# Shaping a minibinder against LytR

The target was the sensory transduction protein LytR from Eubacteriales, possibly a single domain of it.

Target sequence: MLFEKAGTYLNLTNQSFSFSYRRVRYSLKFDEILYLEKRGRQAIIHTKKMKYQSNMNLNEIWEKLDERMFAAVHGSFIVNLKHVHSVSSGMVMLTDGTELGVTRGYRKELTKKHIAFVQGGM

Starting binder, 70 residues: QPAAVEESPAERARRQALRRRFFEAFLRANPEAAREDDEGGGGSERRREEDEEEDRRATEMWERMRRELD

The binder began with a short strand paired against the target's backbone from Lys49 to Gln53. Its first helix lay across target Tyr35, Phe77 and Gly101, and a long loop passed target Arg107. Its second helix ran from target Arg104, past His74, toward Arg39.

Nothing was tested at the bench: all structures and effects on binding came from computation.

## The long loop and the short strand

The first mutant, with glutamate in place of Arg35, was a poorer predicted binder than the starting design. Either residue made a backbone hydrogen bond to target Arg107, but the distant salt bridge from binder Asp70 to target Arg39 disappeared. The local contacts did not explain the result.

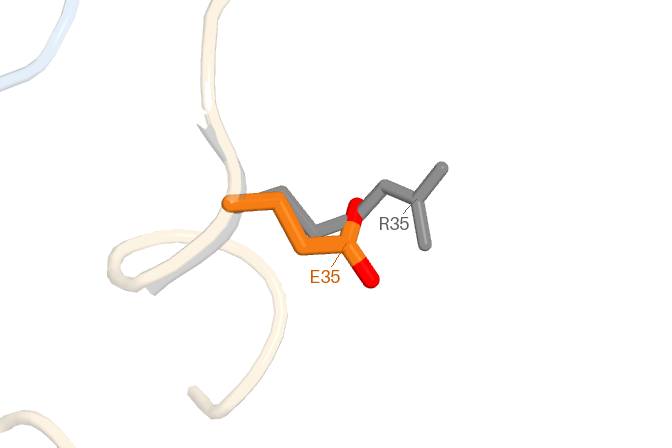
Glutamate in place of Arg35, old side chain gray and new orange, with no target residue (blue in other close-ups) near enough to draw. Throughout, dashed lines are the polar contacts of just the one model drawn; the text goes by what most predictions agree on, which may be fewer bonds.

Glutamate in place of Ala33 brought a large predicted loss. The alanine's backbone had hydrogen-bonded to target Arg107, and the mutant could not be placed reliably. A nearby arginine was evidently no guarantee that an acidic side chain would fit.

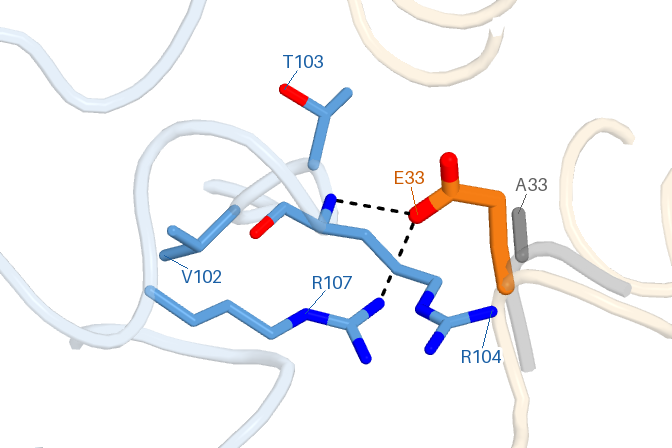
Glutamate in place of Ala33, with target Val102, Thr103, Arg104 and Arg107.

With glutamate in place of Ala4, the modelled interface deteriorated. This strand position still rested against target Tyr52 and now reached Met50 too, while binder Asp70 lost its salt bridge to target Arg39. A charged group may have been poorly suited to those largely nonpolar neighbours.

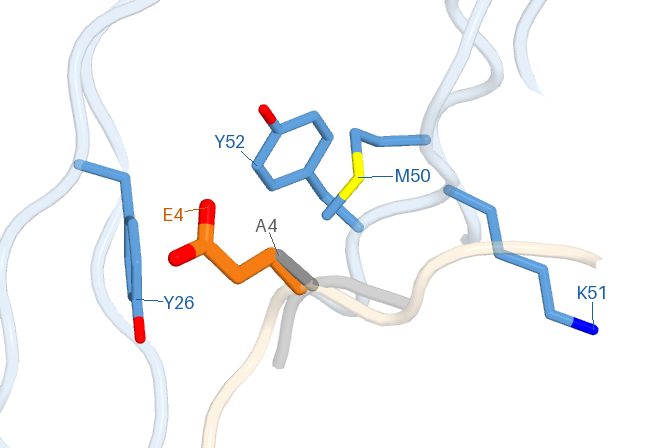
Glutamate in place of Ala4, with target Tyr26, Met50, Lys51 and Tyr52.

## The two helices

Tyrosine in place of Asp51 gave a predicted gain and became the running best. In the second helix, aspartate had formed a salt bridge with target Arg104 and touched Gly105; tyrosine lay against both. Binder Asp37 and Glu50 now made salt bridges to that arginine, and the backbone of Glu32 hydrogen-bonded to it. The ring plausibly offered a broad surface while other acids satisfied the charge.

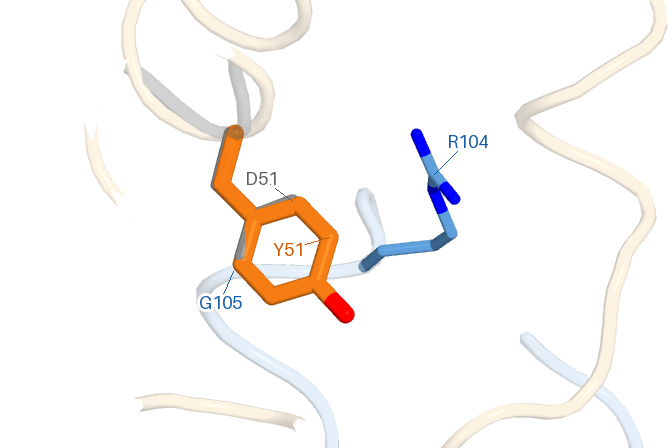
Tyrosine in place of Asp51, with target Arg104 and Gly105.

Lysine in place of Arg15, together with glutamate in place of Asp55, made a poorer predicted binder. Position 15 exchanged contact with target His46 for proximity to the like-charged Arg39 and Lys51. Glu55 kept the aspartate's contacts with target His74, Gly75 and Tyr106 and added a hydrogen bond to Thr103, but binder Asp37, Glu54 and Trp62 lost polar contacts. Either edit could have been responsible.

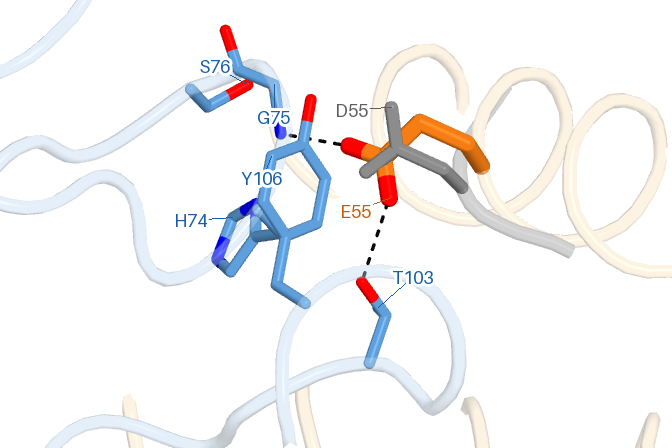
Glutamate in place of Asp55, with target His74, Gly75, Thr103 and Tyr106.

A predicted loss followed from tyrosine in place of Phe23, in the first helix. The ring still met target Met91 and Gly101, and now touched Gly90 and hydrogen-bonded to its backbone. Elsewhere, binder Glu32 stopped packing against target Arg104. Perhaps accommodating the hydroxyl cost more than its bond repaid.

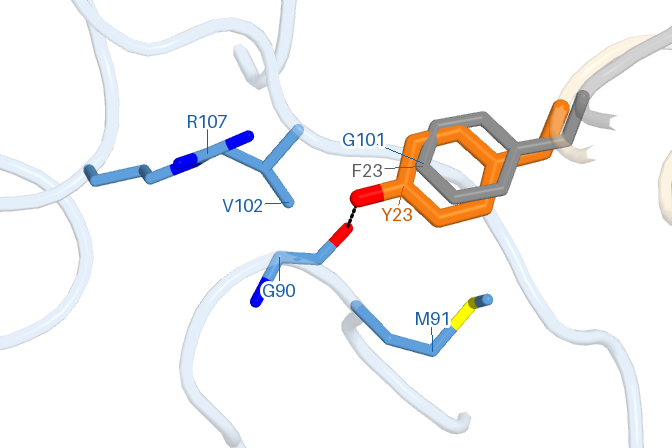
Tyrosine in place of Phe23, with target Gly90, Met91 and Gly101.

## The loop beside target Arg104 and Arg107

Leucine in place of Ala33 made a far poorer predicted binder. Where alanine's backbone had bonded to target Arg107, no dependable arrangement emerged. Since both a charged and a nonpolar replacement fared badly, size was the likelier problem.

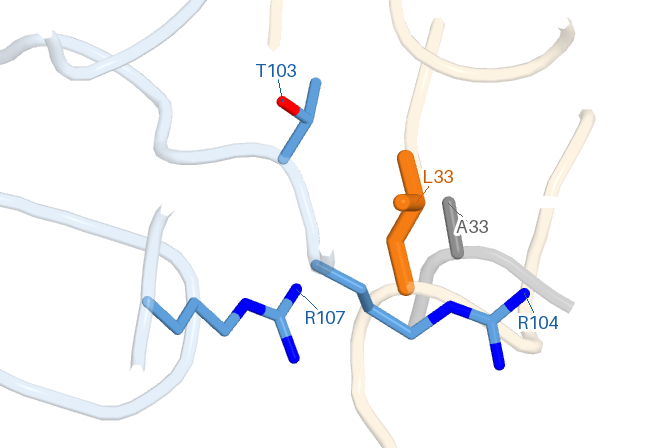
Leucine in place of Ala33, with target Thr103, Arg104 and Arg107.

The next mutant carried glutamate in place of binder Asp37, and the modelled interface deteriorated. Both acids formed a salt bridge with target Arg104, so the contacts left the difference unexplained.

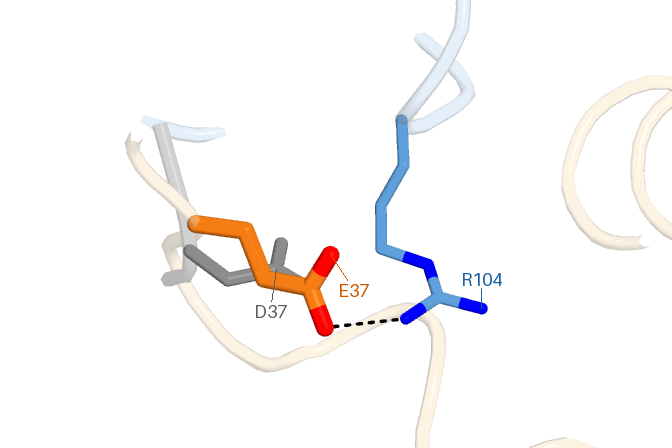
Glutamate in place of Asp37, with target Arg104.

Serine in place of Asp38 was a predicted loss. Neither residue held a lasting contact with the target; an effect on loop shape or overall charge was possible.

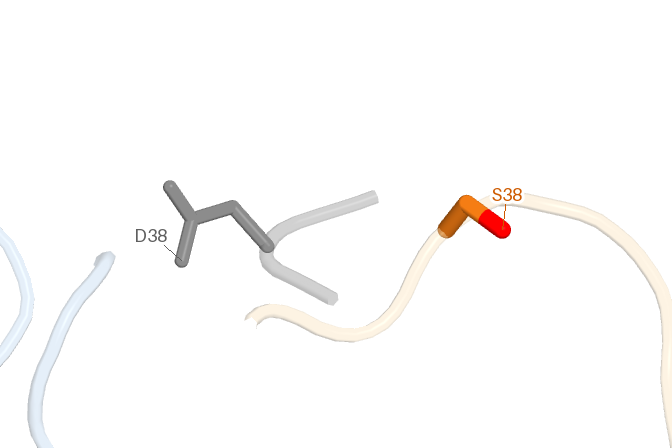
Serine in place of Asp38, with the old binder overlaid on the new pose and no target residue near enough to draw.

Glutamine in place of Arg35 yielded a poorer predicted binder. It removed a positive charge near target Arg104 and kept the backbone bond to Arg107, but binder Asp37 lost its salt bridge to Arg104. With glutamate also disfavored here, Arg35 may have helped organize this acidic loop.

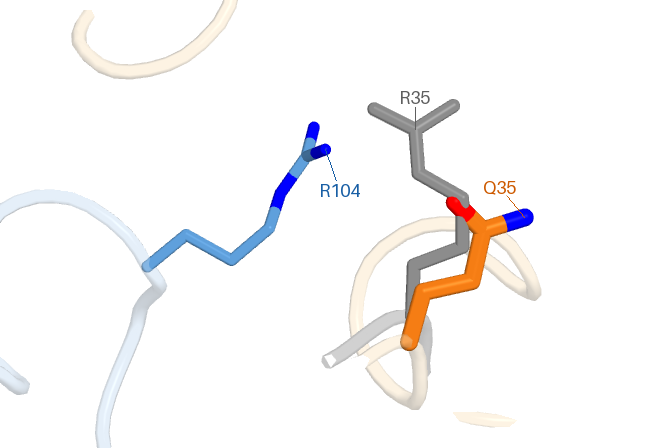
Glutamine in place of Arg35, with target Arg104.

## The helix faces toward the target

Aspartate in place of Tyr51, combined with leucine in place of Asp55, produced a large predicted loss. The mutant had no trustworthy placement. It gave up both the ring against target Arg104 and Gly105 and the aspartate bonded to the backbone of target Gly75. Because the starting design had tolerated Asp51, suspicion fell on leucine, whose side chain cannot hydrogen-bond.

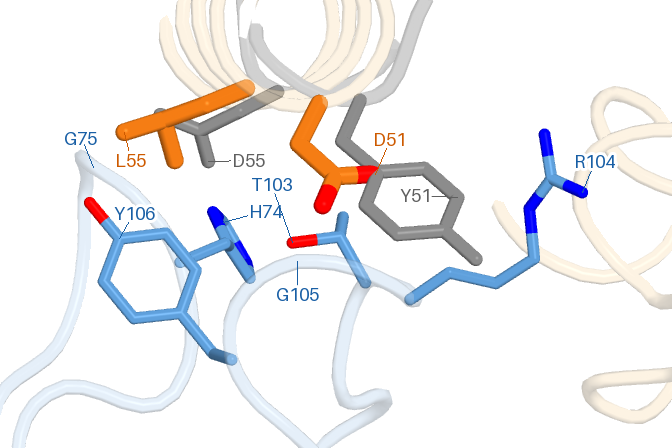
Aspartate in place of Tyr51 and leucine in place of Asp55, overlaid on the earlier pose, with target His74, Gly75, Arg104 and Tyr106.

With glycine in place of Phe23, the modelled interface deteriorated sharply. The ring had covered target Met91 and Gly101, and without it the binder's position became uncertain. Glycine probably left a gap and may also have loosened the helix.

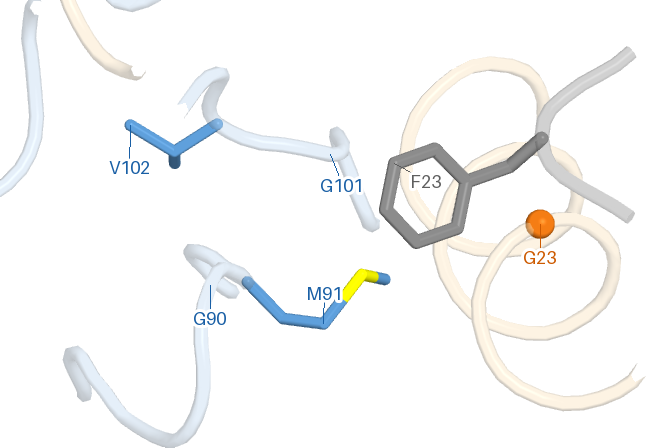
Glycine in place of Phe23, overlaid on the earlier pose, with target Gly90, Met91, Gly101 and Val102.

Isoleucine in place of Ala58 and valine in place of Thr59 together made a better predicted binder, and both joined Tyr51 in the running best. The old second-helix residues had only grazed the target. Ile58 now sat against target His74 and Thr103, and Val59 against Lys38 and Gly75. Binder Arg15 and Gln16 also gained polar contacts, although Trp62 lost its hydrogen bond to target Glu37. Fuller nonpolar packing was a plausible cause, but neither edit was tested alone.

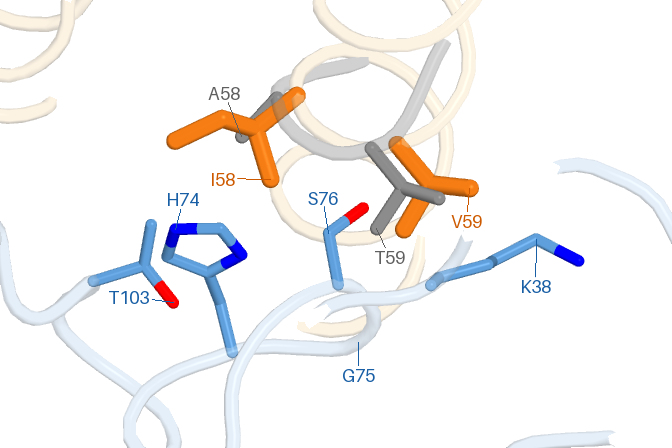
Isoleucine in place of Ala58 and valine in place of Thr59, with target Lys38, His74, Gly75 and Thr103.

## The strand, the helices and the connecting loop

Glutamate in place of both Val5 and Tyr51 led to a large predicted loss. Valine had paired its backbone with target Lys51 and leaned against that residue, while tyrosine had covered target Arg104 and Gly105. Despite those positive neighbours, the mutant found no reliable fit. Weaker strand pairing, the missing ring or both could have contributed.

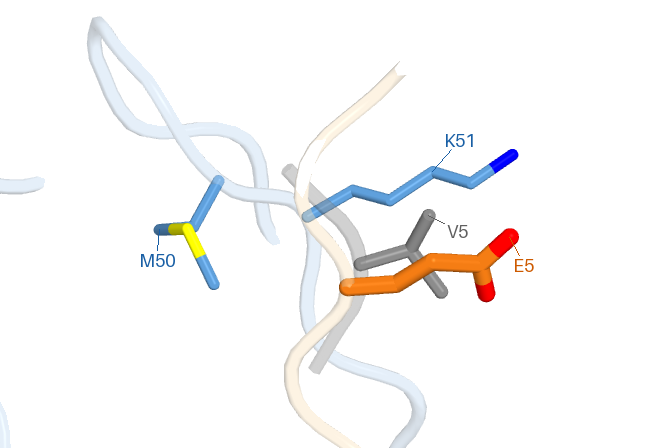
Glutamate in place of Val5, with target Met50 and Lys51.

The mutant with threonine in place of Gln16 and leucine in place of Ile58 was a far poorer predicted binder. In the first helix, glutamine had hydrogen-bonded to target Thr98 and the backbone of Asp96. The shorter threonine scarcely reached the surface, and binder Arg15 lost its links to the same residues. Leu58 still met target His74 and Thr103, but its different shape could not be ruled out as a cause.

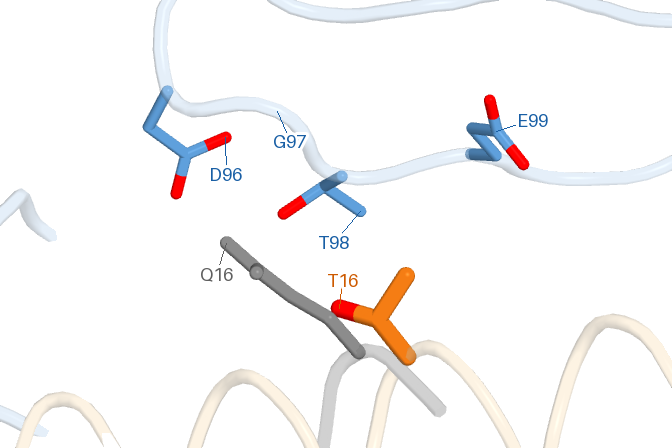
Threonine in place of Gln16, with target Asp96, Gly97, Thr98 and Glu99.

With leucine in place of Arg19, the modelled interface improved, and the edit entered the running best. This first-helix position gave up a hydrogen bond to target Tyr35 and a salt bridge to target Glu37, while staying against Phe77 and Leu100. Leucine probably suited that hydrophobic patch because it avoided the cost of stripping water from a charge.

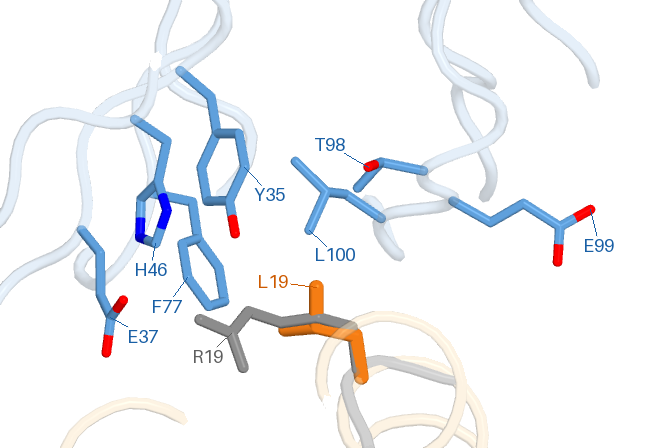
Leucine in place of Arg19, with target Tyr35, Glu37, Phe77 and Leu100.

Glutamate in place of Arg15 left predicted binding about the same and was not kept. Hydrogen bonds to target Tyr35 and Thr98 and a salt bridge to Asp96 vanished, and the new acid sat near target Glu37. Binder Glu7 gained contact with target Lys51. The arginine's bonds apparently contributed little on balance.

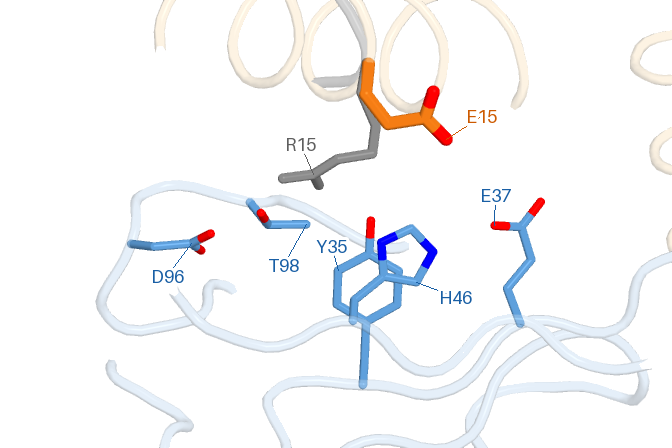
Glutamate in place of Arg15, with target Tyr35, Glu37, Asp96 and Thr98.

Glutamate in place of binder Gly40 brought neither a clear predicted gain nor a loss, so the running best stood. The loop glycine had only brushed target Lys108, and glutamate found no steady partner, consistent with a position facing solvent.

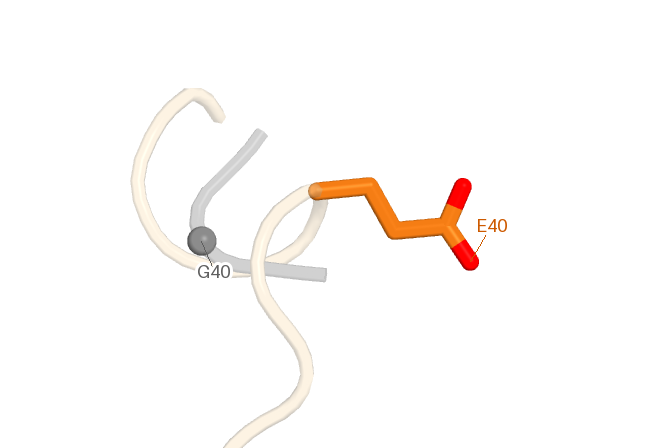
Glutamate in place of Gly40, with the old binder overlaid on the new pose and no target residue near enough to draw.

Isoleucine in place of Gln16 gave a comparable predicted binder and was not carried forward. Hydrogen bonds to target Asp96 and Thr98 gave way to packing against Gly97 and Thr98. Glutamine's bonds therefore seemed replaceable, so their absence alone was unlikely to explain the earlier mutant containing Thr16.

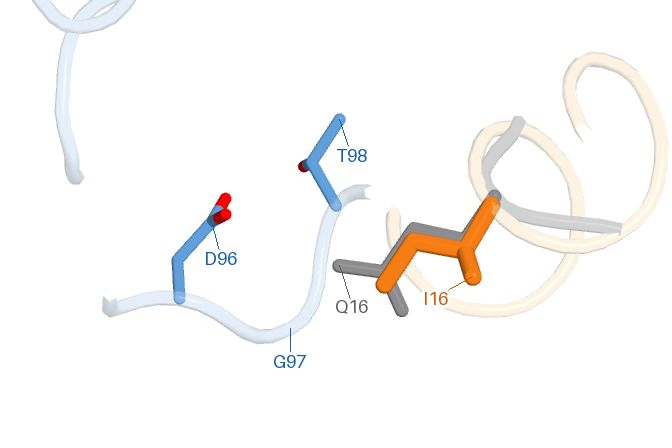
Isoleucine in place of Gln16, with target Asp96, Gly97 and Thr98.

## The whole interface

The best design overall carried leucine in place of Arg19, tyrosine in place of Asp51, isoleucine in place of Ala58 and valine in place of Thr59. It was a far better predicted binder than the start, with a confidently modelled interface.

Final sequence: QPAAVEESPAERARRQALLRRFFEAFLRANPEAAREDDEGGGGSERRREEYEEEDRRIVEMWERMRRELD

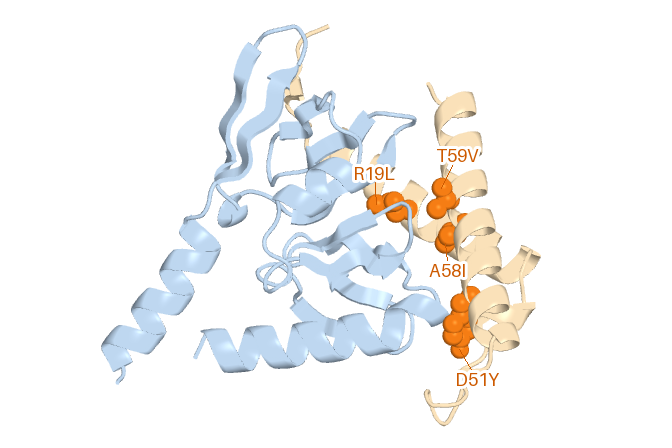
The final complex, with the target pale blue, the binder pale orange and the side chains that differ from the start as orange spheres.

The predictions favored nonpolar packing along both binder helices. On the first, that meant leucine at 19 against target Phe77 and Leu100, and phenylalanine at 23 against target Met91 and Gly101. On the second, it meant tyrosine at 51 against target Arg104, and the Ile58 and Val59 pair near target His74 and Gly75. Around these, they favored keeping binder Asp55 for its hydrogen bonds, Asp37 beside target Arg104, Arg35 and Asp38 in the loop, and uncharged residues at strand positions 4 and 5. Binder positions 15, 16 and 40 each tolerated a very different side chain.

The predictions argued against enlarging binder Ala33, removing the ring of Phe23 or adding a hydroxyl to it, and introducing an acid merely because a positive target residue lay nearby.